# Side-chain substitutions in a minibinder for a MarR family regulator

The target was a MarR family winged helix-turn-helix transcriptional regulator from Marivivens.

Target sequence: MASPSVGELMTRFGMAAQLFQTRLEAGLAPYGLTIPQMSVLSHLVALAKPLRVTEIARAVEVGQPAVTKMLTKFENAGWVGFITSAEDRRSKAVVATDNGRKLLAEVQQSIFPTLGGFFSEWKSEDLANFSEYLKKVIQLMDDRPQTNI

Starting binder: MRFYLFHKYFGLGGIMSDPENPEGARSLRRLFREIIEEYAREGVDPDILLSLARNFRRIIEEFVATLPPEYRERFRGLLEEIEEYERRLRRR

Backbone model:
Amino acid sequence: MASPSVGELMTRFGMAAQLFQTRLEAGLAPYGLTIPQMSVLSHLVALAKPLRVTEIARAVEVGQPAVTKMLTKFENAGWVGFITSAEDRRSKAVVATDNGRKLLAEVQQSIFPTLGGFFSEWKSEDLANFSEYLKKVIQLMDDRPQTNI
Amino acid sequence: MRFYLFHKYFGLGGIMSDPENPEGARSLRRLFREIIEEYAREGVDPDILLSLARNFRRIIEEFVATLPPEYRERFRGLLEEIEEYERRLRRR
Repeated sequence: MASPSVGELMTRFGMAAQLFQTRLEAGLAPYGLTIPQMSVLSHLVALAKPLRVTEIARAVEVGQPAVTKMLTKFENAGWVGFITSAEDRRSKAVVATDNGRKLLAEVQQSIFPTLGGFFSEWKSEDLANFSEYLKKVIQLMDDRPQTNI
Repeated sequence: MRFYLFHKYFGLGGIMSDPENPEGARSLRRLFREIIEEYAREGVDPDILLSLARNFRRIIEEFVATLPPEYRERFRGLLEEIEEYERRLRRR
């Protein structure tokens, strides 16, 4: 079999990425959540400490007004709580609640079997090679600064 | 600054859903190092790195506690590595 052209490879990569994102979005839909919202919640749960809105916005690369809307939704759902700083009453910190942590775990358990199942018949060698190639692609496409400011 | 924690948390759950996989501890170690290295490269506050490491260790400890005793030893080295990283951060 002849090697695929770069154009053919790019087409297949783009289609695979879109299909993956579509299935991930479908898995989140029953929870009323989008990928950016899950990124914010995941960040709060992973750090397990109060964070200011500015810190969250920077970490997930979403504008502060959008983060504020997401956090309001999360507070109404009981997934986060707001803490007012004693030193700066205009500055609010946000912390994930136990219900927010439980939600993340539920989403994880709901989605992983479906998406992981697509690879269930792959040989370990093929999984390892594919993972390494994806790692290289991520490194090449990541445009974050590598040096000190 | 971009942090892919949702995707990494998703991967963490996948590794932990297959407790019989002898590669599980190595996969978790790689994931830990990737998360820490990405945050450290972005120059975040050392308290953020400490919080990430402590939370990752807590998750692993809770997972290991659910395992049959014969599988728990596989994760001892990983837990020790995370604890040592936390100690280094606290010395600063």

All structures and binding effects here were computational predictions, with no experimental measurement behind them.

## 1. Phe6 to Leu

In the binder's first helix, Phe6, which packed against target Leu24 and Met38, became Leu. The candidate's predicted affinity trailed that of the starting design, which remained the baseline. No reliable binding pose emerged; the smaller side chain may have left this hydrophobic patch underfilled.

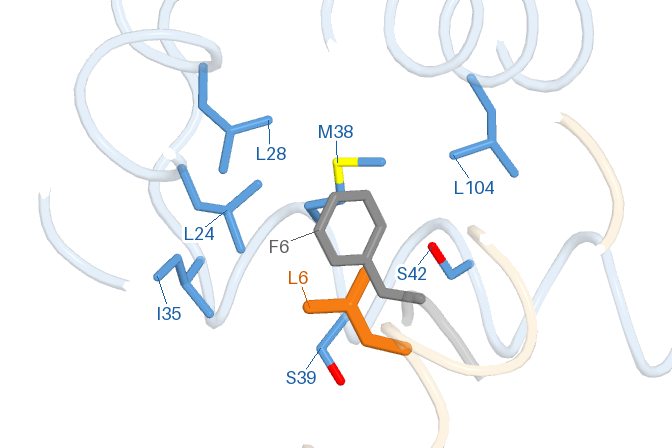
Phe6 to Leu near target Leu24 and Met38, with the old side chain gray, the new one orange and target residues blue. Dashes in these pictures mark polar contacts in a single prediction; the text follows the consensus of the predictions, so the two can differ.

## 2. Gly13 to Ser

Binder Gly13, in the same helix, grazed target Gln108 and was changed to Ser. The substitution appeared to help predicted binding, and this candidate became the baseline. Ser13 packed on Gln108 and hydrogen-bonded to it, probably outweighing the loss of binder Tyr9's backbone hydrogen bond to that residue.

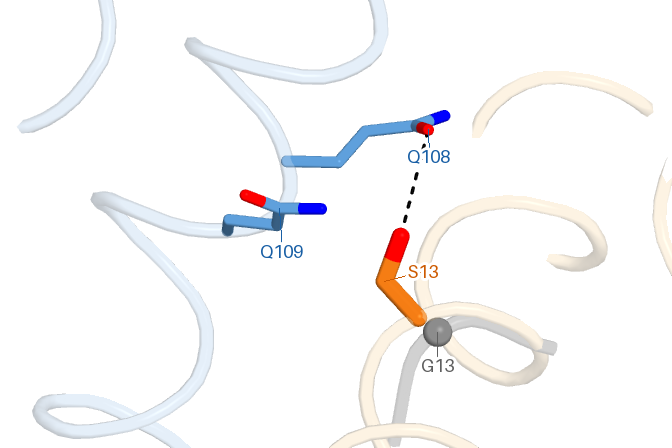
Gly13 to Ser beside target Gln108 and Gln109.

## 3. Phe6 to Tyr, Arg41 to Gln, Gly43 to Leu

Binder Phe6 lay on target Leu24 and Met38, second-helix Arg41 sat near the like-charged target Arg144, and loop residue Gly43 had no lasting contact. Altering them to Tyr, Gln and Leu loosened the modelled grip. Tyr6 reached target Ile35 and Ser39 as well, but binder Phe10 lost target Leu115, while Gln41 and Leu43 touched little or nothing. No single substitution could be blamed.

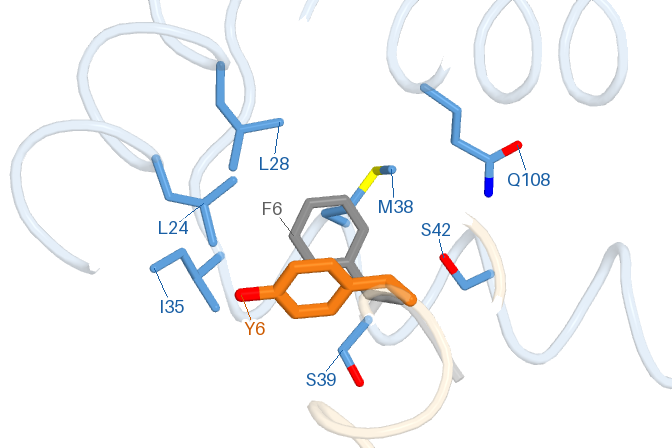
Phe6 to Tyr among target Leu24, Ile35, Met38 and Ser39.

## 4. Leu5 to Phe

Leu5, in the binder's first helix, rested on target His43. The computed affinity with Phe there fell below the baseline's. The ring only brushed target Ser39 and His43, and binder Glu42 came near the like-charged target Glu61. The site seemed to fit leucine better than a rigid ring.

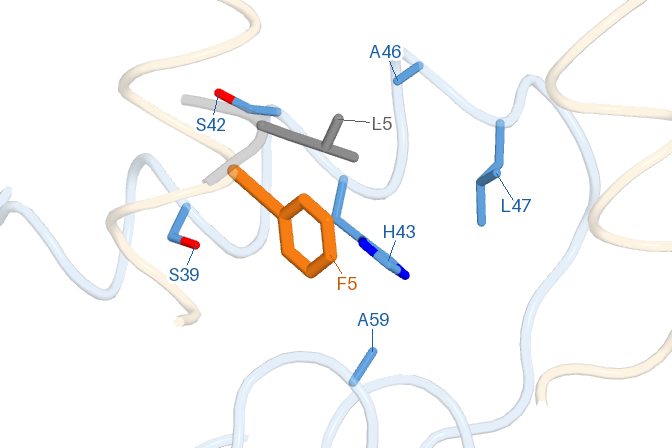
Leu5 to Phe near target Ser39 and His43.

## 5. Phe10 to Trp

Binder Phe10, in the first helix against target Ile111, Phe112 and Leu115, was enlarged to Trp. This seemed to hurt predicted binding. Trp10 kept those partners and added target Leu24, but binder Glu38 lost its salt bridge to target Arg144. The extra bulk may have disturbed the fit elsewhere.

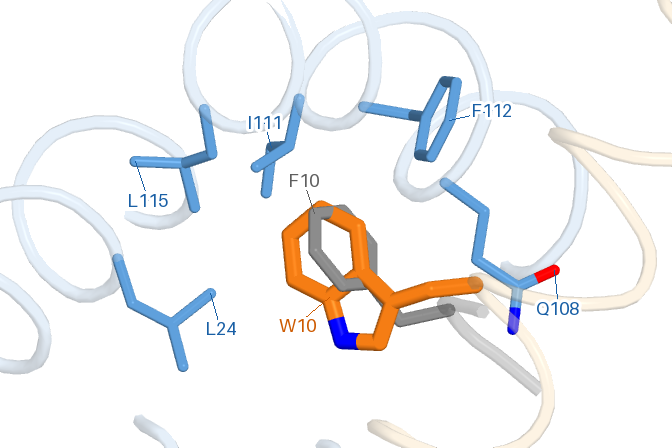
Phe10 to Trp against target Leu24, Ile111, Phe112 and Leu115.

## 6. Tyr39 to Gln, Glu42 to Ala, Asn55 to Met

In the binder's second helix, Tyr39 hydrogen-bonded to target His43 and packed on it and Leu47, while Glu42 paired with target Arg144. Third-helix Asn55 hydrogen-bonded to the target backbone at Val45 and Ala46. With Gln, Ala and Met in their places, the modelled grip was greatly loosened. No dependable pose remained, plausibly because several polar anchors went at once.

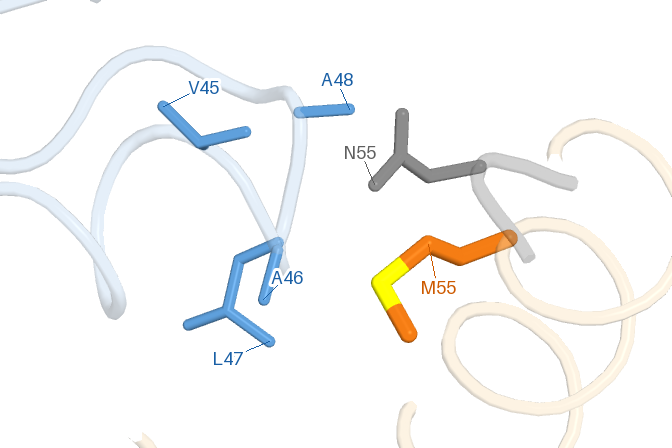
Asn55 to Met beside target Val45, Ala46 and Ala48.

## 7. Ser13 to Asp

Binder Ser13, hydrogen-bonded to target Gln108, became Asp. Predicted affinity trailed the baseline's. Asp13 still packed on Gln108 but made no hydrogen bond, so it probably paid for partly burying a charge with little in return.

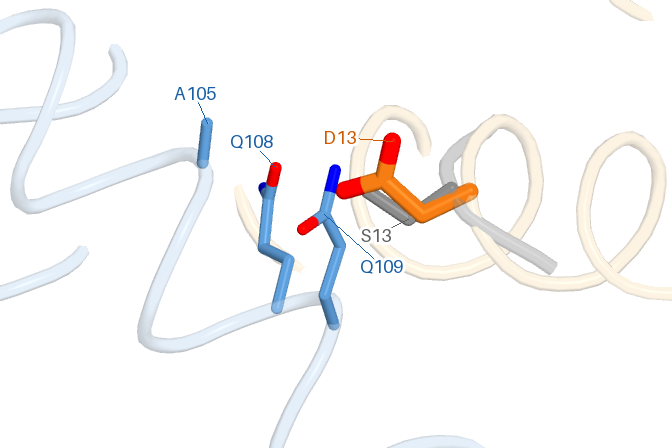
Ser13 to Asp near target Gln108.

## 8. Arg2 to Ile, Glu34 to Gln, Asn55 to Tyr

Binder Arg2, in the opening loop, skimmed target Ser39, Ala59 and Glu61; second-helix Glu34 skimmed target Lys135; and Asn55 bonded to the target backbone. Changing them to Ile, Gln and Tyr appeared to hurt predicted binding severely. The complex could not be modelled with confidence. Losing the Asn55 amide was one possible cause, but it was not isolated.

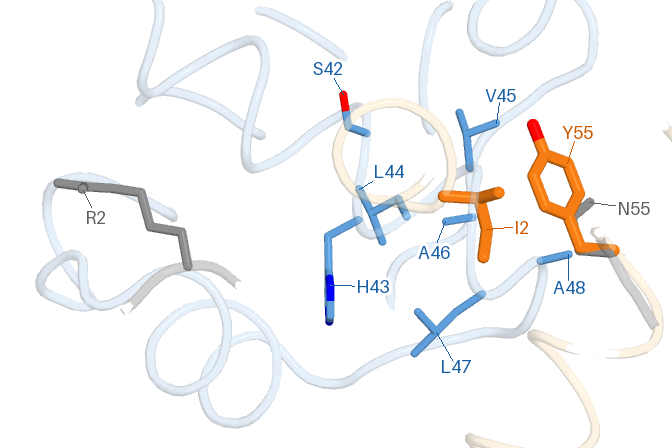
Asn55 to Tyr and Arg2 to Ile, laid onto the earlier design's pose, with target His43, Val45, Ala46 and Ala48.

## 9. Arg2 to Met

Binder Arg2, with its light contacts to target Ser39, Ala59 and Glu61, was altered alone to Met. The computed grip was much loosened, and no trustworthy pose was found. Such faint contacts hardly explained this, although in the starting design Arg2 had formed salt bridges with target Glu61 and Asp142. Its charge may have mattered, here and in the previous candidate.

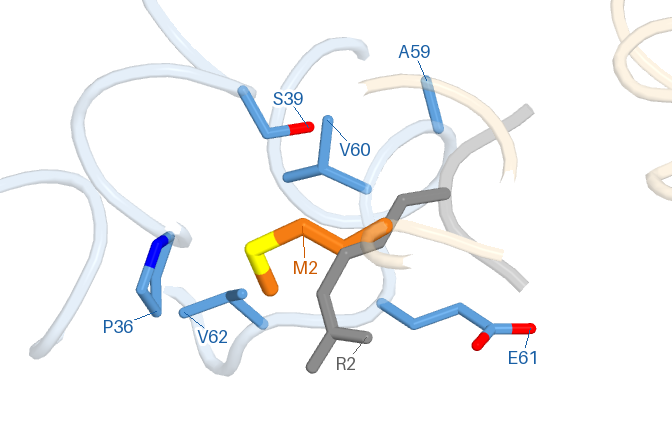
Arg2 to Met near target Ser39, Ala59 and Glu61.

## 10. Glu38 to Trp, Glu42 to His, Ile48 to Trp

Binder Glu38 and Glu42 both formed salt bridges with target Arg144, and third-helix Ile48 packed on target Leu47. The predicted affinity conferred by Trp, His and Trp, respectively, fell short of the baseline's. Trp38 packed on target Ile138 and Asp142, His42 hydrogen-bonded to Asp142, and Trp48 added target Ala59. These gains apparently did not repay the lost salt bridges and binder Asn55's lost bond to target Val45.

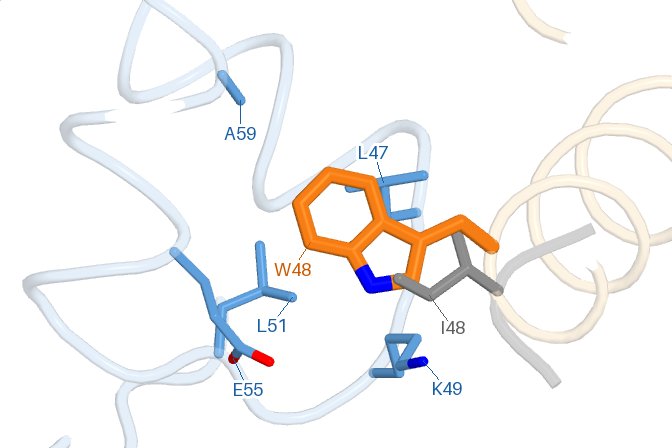
Ile48 to Trp near target Leu47 and Ala59.

## 11. Ser27 to Ala

Ser27, in the binder's second helix, had no steady target partner and became Ala. The substitution seemed neutral for predicted binding and was not kept. Ala27 also stayed clear of the target, which probably explained the indifference.

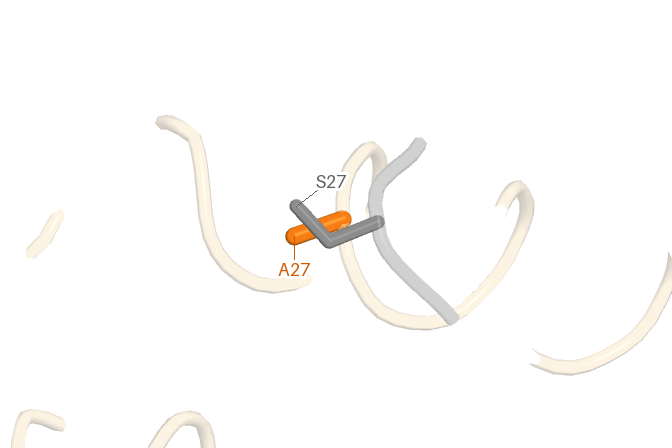
Ser27 to Ala, with no target residue close enough to draw.

## 12. Phe6 to Leu, His7 to Tyr, Phe10 to Leu

Along the binder's first helix, Phe6 lay on target Leu24 and Met38, His7 grazed target Phe20 and Leu24, and Phe10 lay on target Ile111, Phe112 and Leu115. Altering them to Leu, Tyr and Leu greatly tightened the modelled grip, making this the baseline.

Leu6 packed on target Met38 and Ser39, Tyr7 on Phe20 and Leu24, and Leu10 on Gln108, Ile111 and Phe112. Leu6 alone had fared worse in the starting design, so context evidently mattered. Perhaps Tyr7 covered the Leu24 surface that Leu6 vacated, but the credit belonged to the set.

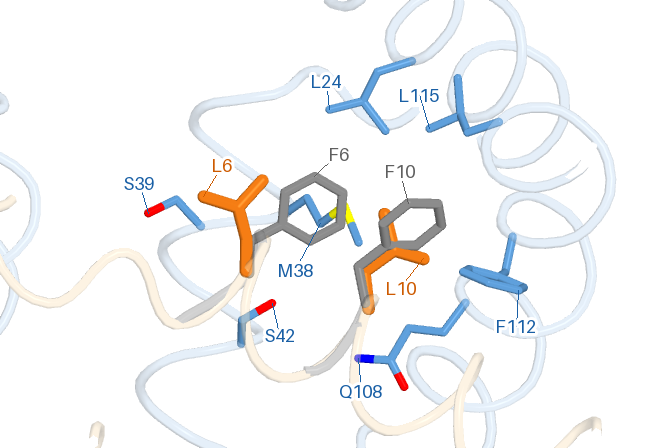
Phe6 to Leu and Phe10 to Leu among target Leu24, Met38, Ser39, Gln108 and Phe112.

## 13. Phe3 to Tyr, Lys8 to His, Ser13 to Ala

Binder Phe3, in the opening loop, brushed target His43; Lys8 had no stable contact; and Ser13 now only packed on target Gln108. With Tyr, His and Ala there, predicted affinity roughly equalled that of the baseline, which was retained. Tyr3 grazed target Ser39 and Ala59, His8 stayed free, and Ala13 kept the Gln108 contact, suggesting that the serine hydroxyl was dispensable in this background.

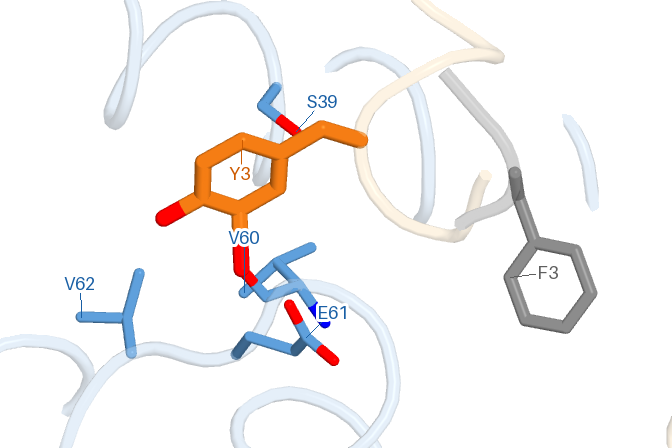
Phe3 to Tyr near target Ser39 and Glu61, with the old binder laid onto the new pose.

## 14. Tyr9 to Ser, Ser13 to Ala, Gly14 to Met

In the binder's first helix, Tyr9 packed on target Ala46, Ser13 on Gln108, and Gly14 lightly met Phe112. Changing them to Ser, Ala and Met seemed to hurt predicted binding. Ala13 and Met14 gained packing on target Phe112, and Met14 on Leu115, but Ser9 made only glancing contacts and binder Leu10 lost target Ile111. Since Ala13 had been tolerated earlier, the lost ring or the bulk at position 14 was the likelier cause.

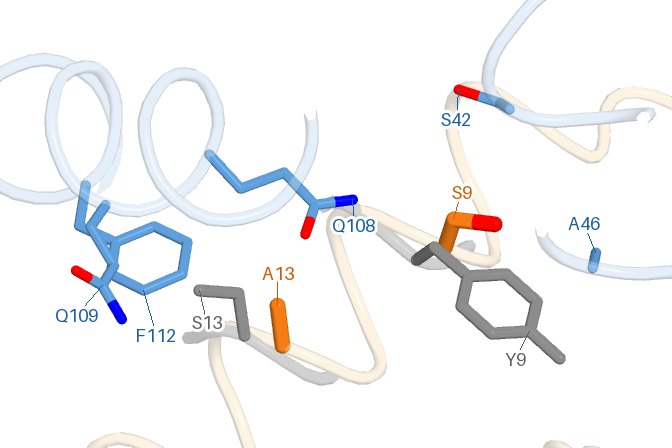
Ser13 to Ala and Tyr9 to Ser near target Ala46, Gln108 and Phe112.

## 15. Gly14 to Thr, Ile48 to Trp, Ser51 to Asp

Binder Gly14 grazed target Phe112, Ile48 rested on target Leu47, and third-helix Ser51 skimmed target Ala46, Leu47 and Lys49. With Thr, Trp and Asp in their places, the computed grip was greatly loosened. Trp48 spread onto target Lys49 and Leu51, while Thr14 and Asp51 made only faint contacts. The binder shifted, and Leu5 lost target His43 while Leu10 lost Gln108 and Ile111. Added bulk may have unseated the first helix.

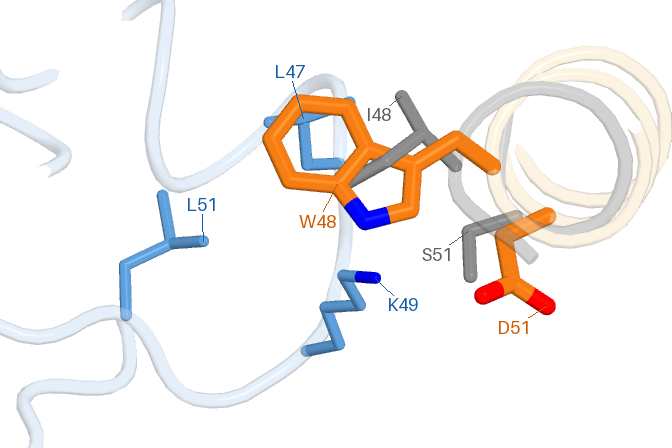
Ile48 to Trp and Ser51 to Asp beside target Leu47, Lys49 and Leu51.

## 16. Glu42 to Gln, Asp47 to Asn, Arg58 to Met

Binder Glu42 paired with target Arg144; in the third helix, Asp47 grazed target Lys49 and Arg58 sat near the like-charged target Arg101. The predicted affinity conferred by neutral Gln, Asn and Met trailed the baseline's by a wide margin. None held a steady target contact. The lost salt bridge was a likely contributor, though it was not tested alone.

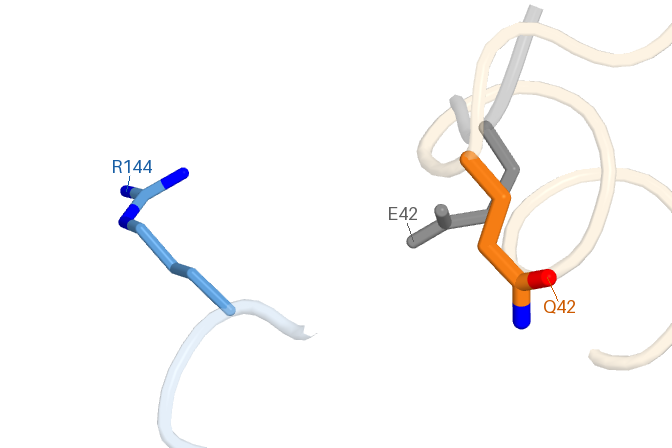
Glu42 to Gln near target Arg144.

## What this target wanted from a binder

The best design was candidate 12, carrying Leu6, Tyr7, Leu10 and Ser13, and it was predicted to bind far better than the start.

Final binder: MRFYLLYKYLGLSGIMSDPENPEGARSLRRLFREIIEEYAREGVDPDILLSLARNFRRIIEEFVATLPPEYRERFRGLLEEIEEYERRLRRR

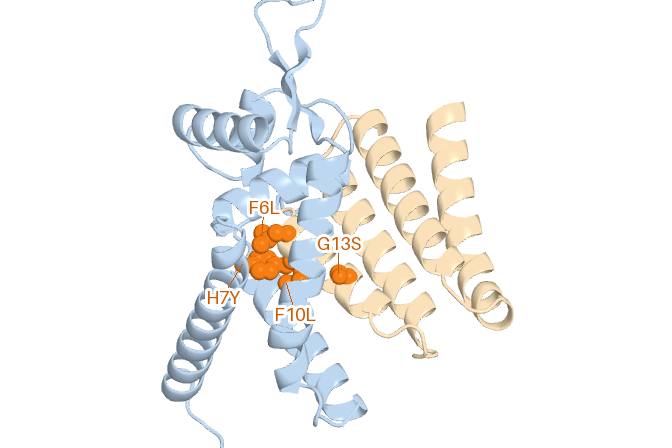
The final complex, with the target pale blue, the binder pale orange and side chains that differ from the start as orange spheres.

The predictions favored a first helix fitted closely to a largely hydrophobic target surface. Binder Leu6, Tyr7 and Leu10 worked as a set across target Phe20, Leu24, Met38, Ile111 and Phe112. Leu5 on target His43 and a small, uncharged residue at position 13 against target Gln108 were also preferred.

The predictions also favored keeping binder Arg2, whose replacement was costly even alone. Evidence from combined substitutions supported Glu42 opposite target Arg144, the Asn55 amide on the target backbone at Val45 and Ala46, and Tyr9, Tyr39 and Ile48 around target Ala46 and Leu47.

They disfavored Phe at binder position 5, Trp at 10 and Asp at 13, and, less certainly, enlarging Gly14 or Ile48. Extra local packing repeatedly failed to improve predicted binding when established contacts were lost along with it.